The target is the chaperone NapD from Hyphomicrobiales: MTKSDTGVCGTNVCGVLVHALPARADEIARALEAIPGSELHAVLDGGRLIVTLEDTDTATALSGLETIHRTPGVVAAALVYHGFDPDRGPAAPHVMEA

The starting binder is an antibody Fv with these heavy and light variable domains: VH: QVQLQESGPGLVKPSETLSLTCTVSGFSVSYLDYHWVRQAPGKGLEWLGVIDKSGDIKYNTPFTSRLTISVDTSKNQFSLKLSSVTAADTAVYYCARRLLFYFSHWGQGTLVTVSS VL: EIVLTQSPDFQSVTPKEKVTITCRASQSVIDYLHWYQQKPDQSPKLLIKHASRRASGIPSRFSGSGSGTDFTLTINSLEAEDAATYYCQQIDDGPATFGQGTKLEIK

Predicted starting complex, target first:
Amino acid sequence: MTKSDTGVCGTNVCGVLVHALPARADEIARALEAIPGSELHAVLDGGRLIVTLEDTDTATALSGLETIHRTPGVVAAALVYHGFDPDRGPAAPHVMEA
Amino acid sequence: QVQLQESGPGLVKPSETLSLTCTVSGFSVSYLDYHWVRQAPGKGLEWLGVIDKSGDIKYNTPFTSRLTISVDTSKNQFSLKLSSVTAADTAVYYCARRLLFYFSHWGQGTLVTVSS
Amino acid sequence: EIVLTQSPDFQSVTPKEKVTITCRASQSVIDYLHWYQQKPDQSPKLLIKHASRRASGIPSRFSGSGSGTDFTLTINSLEAEDAATYYCQQIDDGPATFGQGTKLEIK
Repeated sequence: MTKSDTGVCGTNVCGVLVHALPARADEIARALEAIPGSELHAVLDGGRLIVTLEDTDTATALSGLETIHRTPGVVAAALVYHGFDPDRGPAAPHVMEA
Repeated sequence: QVQLQESGPGLVKPSETLSLTCTVSGFSVSYLDYHWVRQAPGKGLEWLGVIDKSGDIKYNTPFTSRLTISVDTSKNQFSLKLSSVTAADTAVYYCARRLLFYFSHWGQGTLVTVSS
Repeated sequence: EIVLTQSPDFQSVTPKEKVTITCRASQSVIDYLHWYQQKPDQSPKLLIKHASRRASGIPSRFSGSGSGTDFTLTINSLEAEDAATYYCQQIDDGPATFGQGTKLEIK
């Protein structure tokens, strides 16, 4: 198993900060909404998207994260565990270990 | 988590200006699209207008001469003013947050009655 | 302006029934058609986004379908708590419009 410890979801829900190509942000955000277990929370300036992932009957939050990474136009995606303040970006670099 | 709360006077006299404020928590108001929607008693939902995250404002056509929507980033609030009100403006007023093309979050609503 | 027309305006329904509500748009909205439930004295609550995607926390008895101009909200086994008014909504490049509403009451 080579997964990073920083990829561990909290209780039942993972937070993800997604950096998408800014010109395609709305298109990409809608594609992410189709991922099982996903919920879109914000489409911010500069192509930043706030998404949560949870396990479903058919898919895991981790498989959802893999799908986000593979989505065309997604430049980067990172797990976040604390509240998000859009004025400062994602919560301070807190690593949530299970 | 985004939360929205409407506030303002519940009673406004005819010909005066209705003024409401929506307080946003959980996100900065400057990053989101915020809408006003109202509902007259026993009636359907009526979209009033929006201020988007770029600062662009659009009003529903019947209201363009009477409606002003504004934002105060220092208080994390956005506001509605509707001038020259009549009894027809009696309604529950909602602020709502748009995500993509749907309204993901709504305030609880505040009833404004226009009466002498 | 895109006009949304719902049918029926009102329906008296029995628990366990399958209920179908329709929404027709005056021009194509592709699948940018969303459904809301509003119980008495409450704010609207998002049910279905993008024609067919249930919002978070919405029971599986609710489903949506359609594209273009013709859309359907289905409640597959009605529960008493589903008595409410249902609205469809779209937003064009600015103005949002709602259907006139469909009120469901329990017999």

Residues are numbered sequentially along each chain, not by an antibody scheme. Antibody residues are marked heavy or light, and all others belong to NapD. The structures are models, and every effect on binding is a prediction drawn from them, not a measurement.

The site comprises a helix bearing Asp26, Ala29, Arg30 and Glu33, and a strand running from Glu39 to Asp45. Light CDR1 and CDR2 meet the charged helix, heavy CDR3 spans helix and strand, and heavy CDR1 reaches from the strand toward Pro86 and Asp87. Each variant is compared with the template, the best design up to that point.

The first variant combines heavy Ser28Thr with light Tyr32Phe. The serine hydrogen-bonds to Asp87, while the tyrosine lies against Arg30 and hydrogen-bonds to it. The calculation disfavors the pair. No reliable pose emerges, so the cost could lie in the lost hydroxyl, the added methyl branch or both.

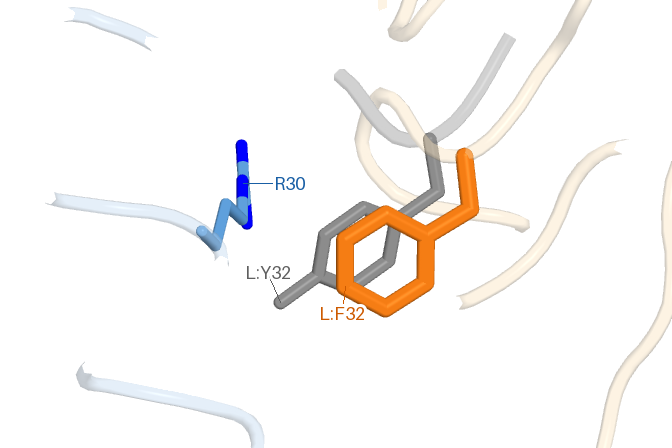
Light Tyr32Phe is shown beside Arg30, with the old side chain gray, the new one orange and the target blue. Only one of the repeated predictions is pictured each time, with dashes for its possible hydrogen bonds; a bond that most other predictions lack is treated as absent in the text.

Heavy Ser28Thr is next paired with heavy Tyr102Phe, in CDR3, where the tyrosine both rests on Glu33 and forms a hydrogen bond with it. Predicted affinity decreases. The new contacts are uncertain. Phenylalanine has no hydroxyl to offer the carboxylate, a plausible cost, but the threonine shared with the previous variant could also be responsible.

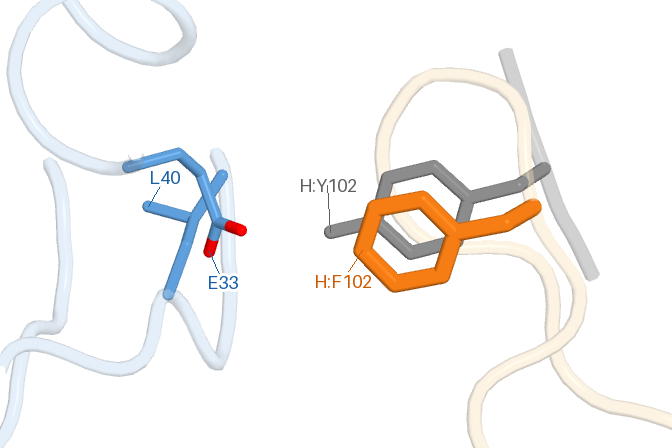
Heavy Tyr102Phe is shown with Glu33 and Leu40.

Another variant carries heavy Phe27Val, heavy Tyr31Ile and light Tyr32Phe. Between them, the two heavy CDR1 rings cover Ala42, Leu44, Phe84, Pro86 and Asp87, and the light tyrosine meets Arg30. The result is a predicted loss, and the template stands. Smaller, branched side chains may cover this surface less well, although the complex is too poorly defined to single out a mutation.

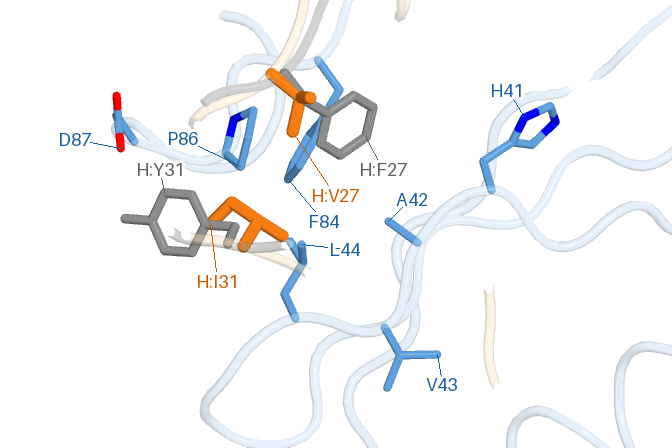
Heavy Tyr31Ile and Phe27Val are laid onto the template's pose near Ala42, Leu44, Phe84 and Pro86.

Heavy Ser30Trp and light Lys49His alter a CDR1 serine that only grazes Asp87 and a framework lysine that forms a salt bridge with Glu33. Together they are predicted to destabilize the complex. The model cannot place this variant with confidence. Histidine, shorter and mostly uncharged, probably replaces the salt bridge poorly, and the bulky tryptophan may add a penalty of its own.

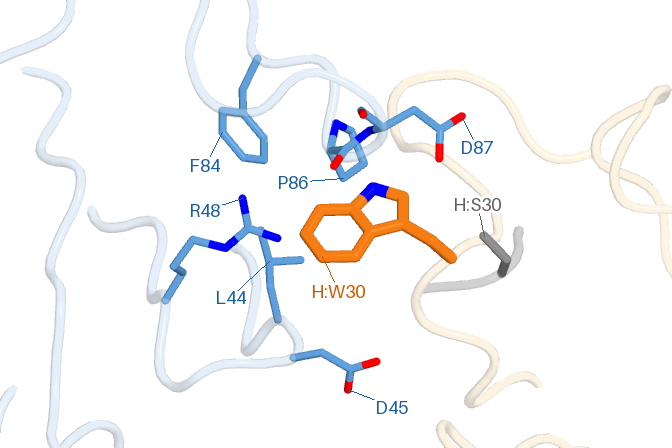
Heavy Ser30Trp is superimposed on the template's pose near Leu44, Asp45, Pro86 and Asp87.

Light Arg53Gln changes a CDR2 residue that hydrogen-bonds to the backbone of Glu33 and leans on Ala34. Predicted affinity increases, and this variant becomes the template. The glutamine only brushes those two residues, so the contacts do not explain the gain.

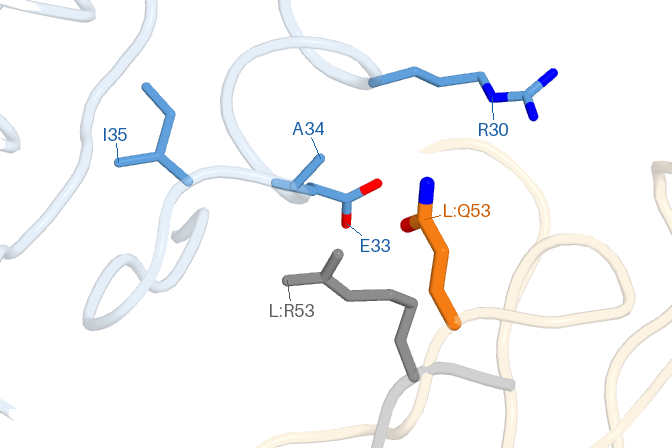
Light Arg53Gln is shown with Arg30, Glu33, Ala34 and Ile35.

On this template, heavy Arg97Tyr accompanies light Lys49His and light His50Glu. The arginine is now in marginal contact with His41, the lysine pairs with Glu33, and the histidine lies against Arg30 while hydrogen-bonding to Glu33. The calculation strongly disfavors the combination and yields no dependable pose. Removing a positive charge and adding a negative one beside Glu33 would plausibly turn attraction into repulsion, though the heavy mutation may contribute.

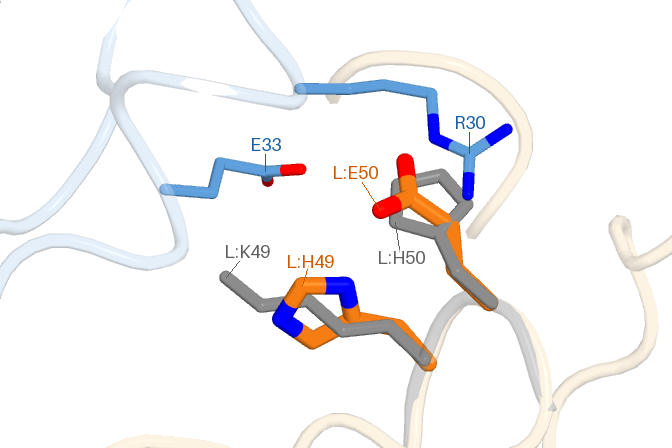
Light His50Glu and Lys49His are laid onto the template's pose beside Arg30 and Glu33.

Light Tyr32Asp, light Lys49Tyr and light His50Tyr together replace three residues that engage Arg30 and Glu33. The predicted loss is large, and the template is kept. The geometry is unresolved, but two tyrosines may crowd the helix while giving up the salt bridge to Glu33. The aspartate's own effect cannot be read from such a combination.

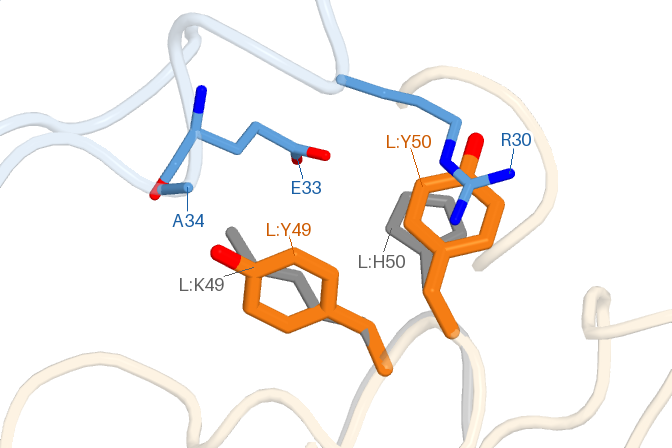
Light Lys49Tyr and His50Tyr are overlaid on the template's pose with Arg30, Glu33 and Ala34.

Heavy Tyr31Glu puts an acid in place of a CDR1 ring that, in the current template, rests on Leu44. The variant is far superior by the score and is carried forward. The glutamate makes only glancing contact with Val43 and Leu44, and no new bond accounts for the gain. The position may simply suit a flexible, well-solvated side chain better than a large ring.

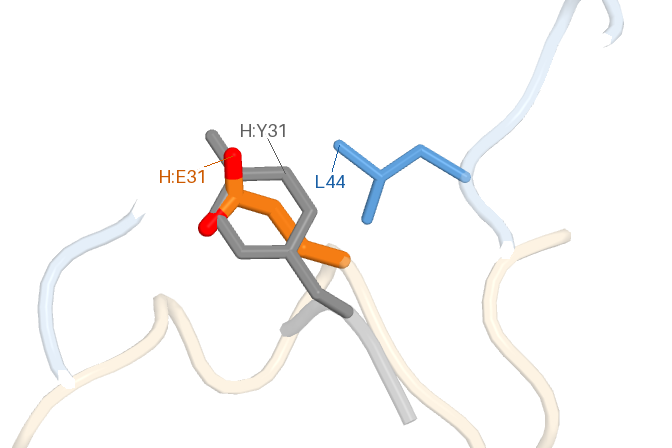
Heavy Tyr31Glu is shown next to Leu44.

Light Gln53Lys returns a positive charge to a position where the glutamine now hydrogen-bonds to the backbone of Glu33. Predicted affinity is essentially unchanged, so the glutamine stays. The lysine scarcely reaches Glu33, and heavy Arg97 loses its hydrogen bond to the His41 backbone. Because lysine is tolerated, charge alone is unlikely to explain why arginine fares worse here.

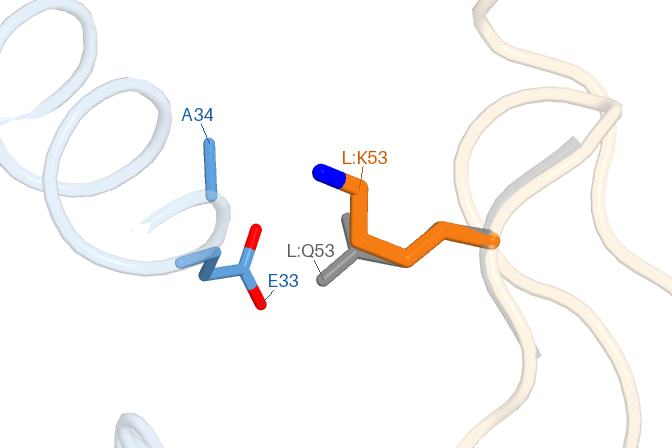
Light Gln53Lys is shown with Glu33 and Ala34.

Heavy Ser54Tyr, at a CDR2 position with no consistent target contact, is combined with light Lys49His, at the salt bridge to Glu33. Predicted affinity decreases sharply. The tyrosine just skims Asp45, and the histidine hardly meets Glu33. Neighboring light His50 also loses its hydrogen bond to Glu33, while heavy Val2 gains contact with Asp87. The weakened network around Glu33 is the likelier cause, since every variant lacking light Lys49 has been disfavored, though none changes it alone.

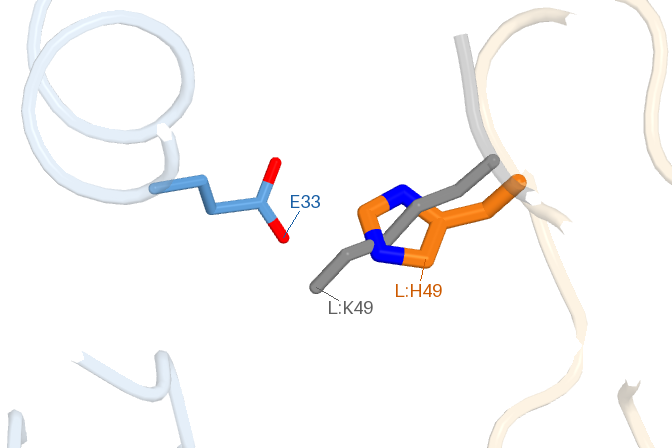
Light Lys49His is shown facing Glu33.

Heavy Leu99Gly removes a CDR3 side chain that lies across Leu40, His41 and Ala42. This single mutation is predicted to destabilize the complex severely. No trustworthy pose remains. Glycine presumably leaves the strand uncovered, and its backbone freedom may also loosen the loop.

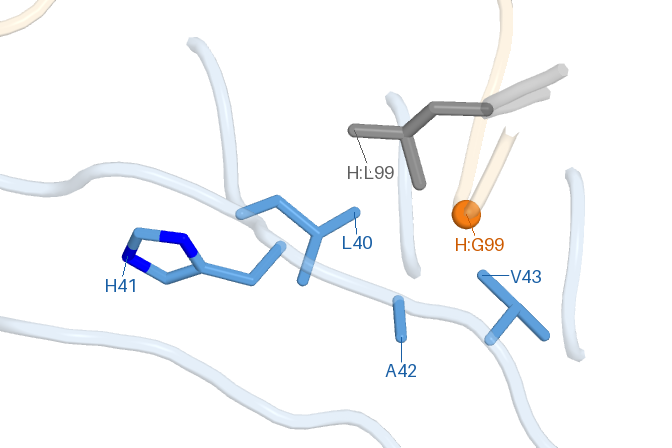
Heavy Leu99Gly is shown against the strand from Leu40 to Val43.

Heavy Leu99Thr offers the same three strand residues a small, branched, polar side chain. It scores about level with the template, which keeps its leucine. The threonine still touches Leu40 and His41 and adds a hydrogen bond to the His41 backbone. Nearby, heavy Leu32, heavy Phe101 and heavy Tyr102 pick up contacts with Ala42, Asp26 and Glu33, respectively, while heavy Leu100 leaves Val43. The new bond and these adjustments appear to compensate for the smaller nonpolar surface.

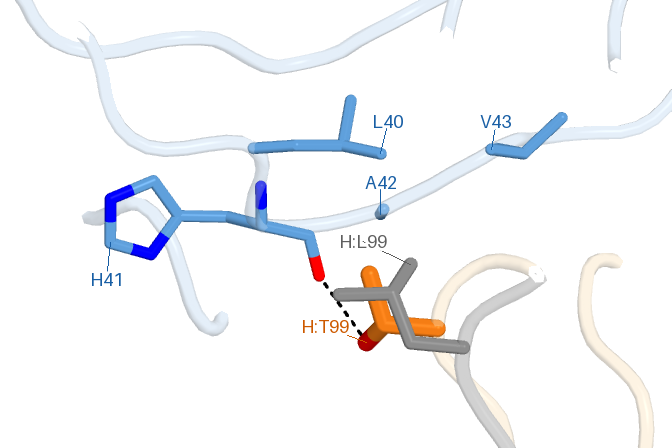
Heavy Leu99Thr is shown with Leu40, His41, Ala42 and Val43.

Heavy Phe101Thr and light Ser56Asn change two peripheral residues, which make faint contact with Asp26 and Glu39, respectively. The calculation favors the pair, and both enter the template. The asparagine settles against Glu39 and hydrogen-bonds to it, whereas the threonine has no lasting target contact, and heavy Leu100 again parts from Val43. The new hydrogen bond is a tempting explanation, but a double mutation cannot establish it.

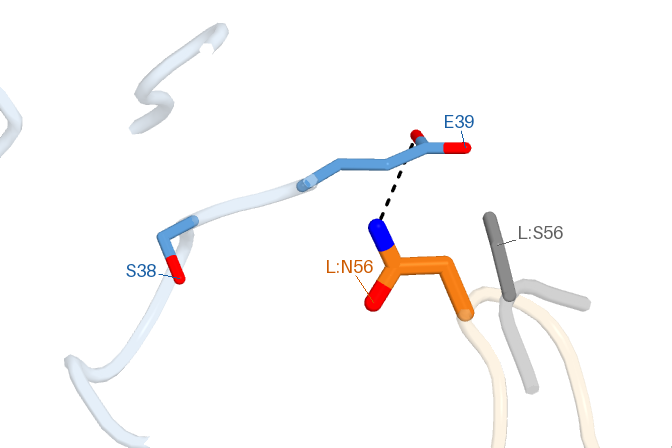
Light Ser56Asn is shown with Ser38 and Glu39.

Light Asn56Ser reverts the residue bonded to Glu39 while leaving heavy Thr101 in place. The predicted effect is neutral, and the template retains the asparagine. The serine barely reaches Glu39, so that hydrogen bond seems to be worth little. The preceding gain therefore probably comes from heavy Phe101Thr, for a reason the target contacts do not reveal.

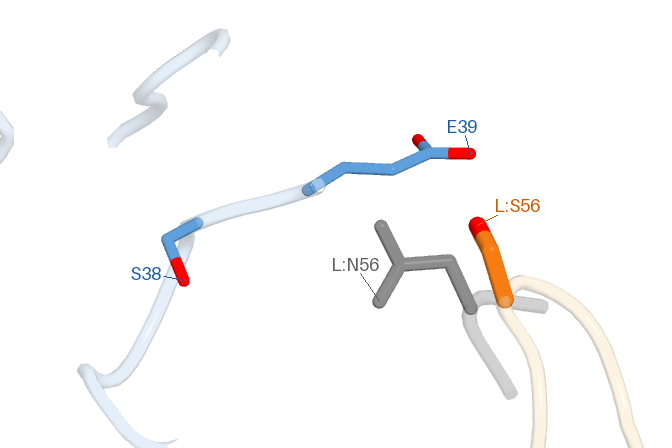
Light Asn56Ser is shown beside Ser38 and Glu39.

The next variant joins heavy Tyr34Leu, light Tyr32Asp and light Asn56Ser. The heavy tyrosine has no regular partner on NapD, the light tyrosine rests on Arg30, and the asparagine bonds to Glu39. The outcome is a predicted gain, and all three mutations are carried forward. Light Asp32 forms a salt bridge with Arg30, and light His50 gains a hydrogen bond to the same arginine. The bond to Glu39 disappears, as does a contact between heavy Phe27 and Arg88.

A second carboxylate beside light Asp31 suits the positive charge of Arg30, but heavy Leu34 may help indirectly, and the two effects are not separated. The same aspartate appeared earlier in a strongly disfavored variant, which suggests that the tyrosines at light 49 and 50 were the liability there.

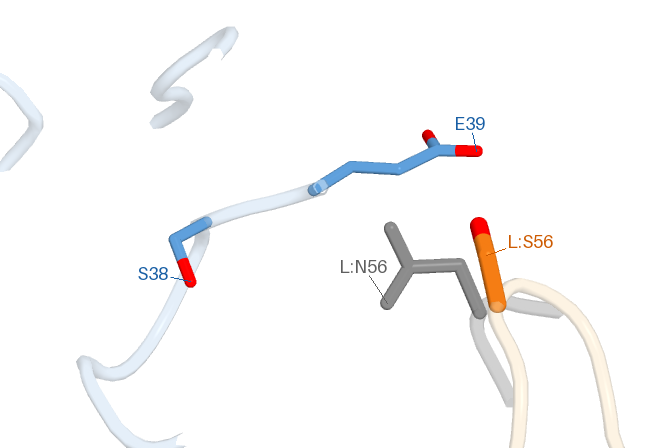
Light Asn56Ser, one of this variant's three mutations, is shown with Ser38 and Glu39.

Heavy Leu99Ile and light Asp32Thr alter the leucine over Leu40, His41 and Ala42 and the aspartate paired with Arg30. The calculation finds little difference, and the template is unchanged. The isoleucine holds on to Leu40 and His41, heavy Leu100 regains Val43, and the threonine makes no stable contact. Either this salt bridge contributes modestly or the altered packing offsets its loss.

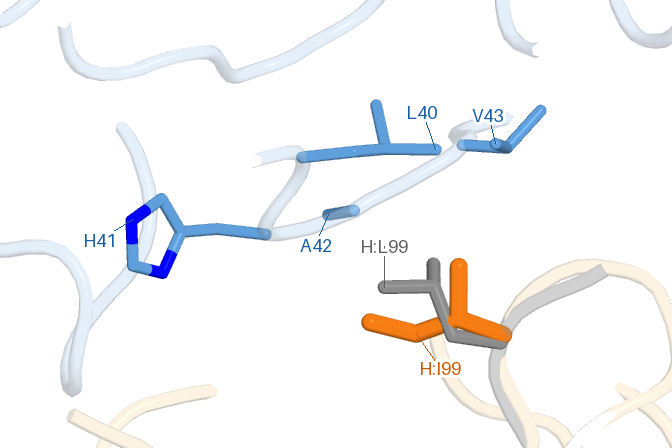
Heavy Leu99Ile is shown along Leu40 to Val43, with the template laid onto the variant's pose.

Heavy Phe27Arg exchanges the CDR1 ring that sits on Ala42 and Leu44 for a long, charged side chain. The variant is inferior by the score and is set aside. The arginine makes little contact with either residue, although heavy Glu31 now rests against Leu44. This nonpolar patch probably prefers a broad hydrophobic partner, which also fits the earlier loss with valine among the mutations.

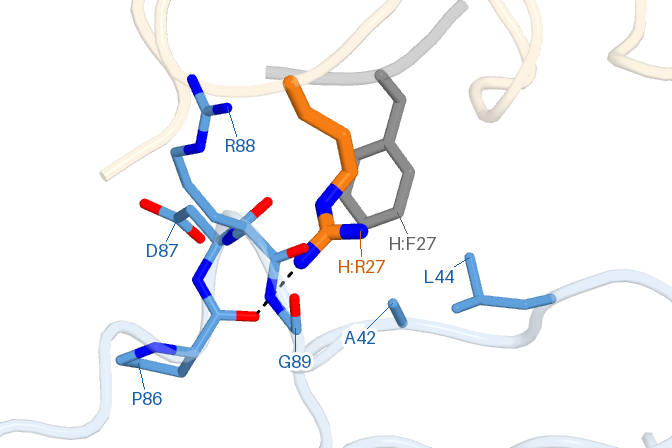
Heavy Phe27Arg is shown with Ala42, Leu44 and the stretch from Pro86 to Gly89.

The best design overall differs from the start by heavy Tyr31Glu, heavy Tyr34Leu, heavy Phe101Thr, light Tyr32Asp and light Arg53Gln. It is far superior to the start by the score, and its interface is modeled with confidence.

Its sequences are: VH: QVQLQESGPGLVKPSETLSLTCTVSGFSVSELDLHWVRQAPGKGLEWLGVIDKSGDIKYNTPFTSRLTISVDTSKNQFSLKLSSVTAADTAVYYCARRLLTYFSHWGQGTLVTVSS VL: EIVLTQSPDFQSVTPKEKVTITCRASQSVIDDLHWYQQKPDQSPKLLIKHASQRASGIPSRFSGSGSGTDFTLTINSLEAEDAATYYCQQIDDGPATFGQGTKLEIK

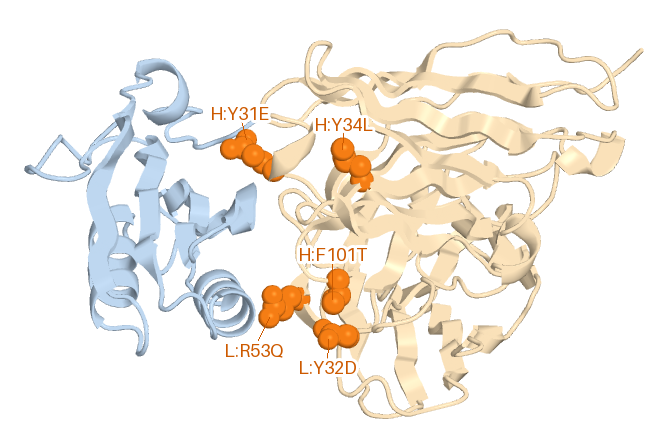
The whole final complex is shown with NapD pale blue, the antibody pale orange and the side chains that differ from the start as orange spheres.

Against NapD, the predictions favor complementary charges and hydrogen bonds on the helix, with nonpolar cover along the strand. Glu33 is met by the positive charge of light Lys49 and by hydrogen bonds from light His50 and heavy Tyr102. Arg30 is met by light His50 and the acids at light 31 and 32, although threonine at light 32 is tolerated alongside heavy Ile99. Heavy Leu100 bridges the helix and Leu40, and heavy Arg97 bonds to the His41 backbone. Heavy 99 needs a side chain that can lie against Leu40 and His41, whether leucine, isoleucine or threonine, and phenylalanine is the best of the residues tried at heavy 27.

Around this core, the predictions prefer glutamate to tyrosine at heavy 31, glutamine or lysine to arginine at light 53, and probably threonine to phenylalanine at heavy 101, even though none of these adds contact with the target. They disfavor glycine at heavy 99, arginine over Ala42 and Leu44, and combinations that strip Glu33 of its partners.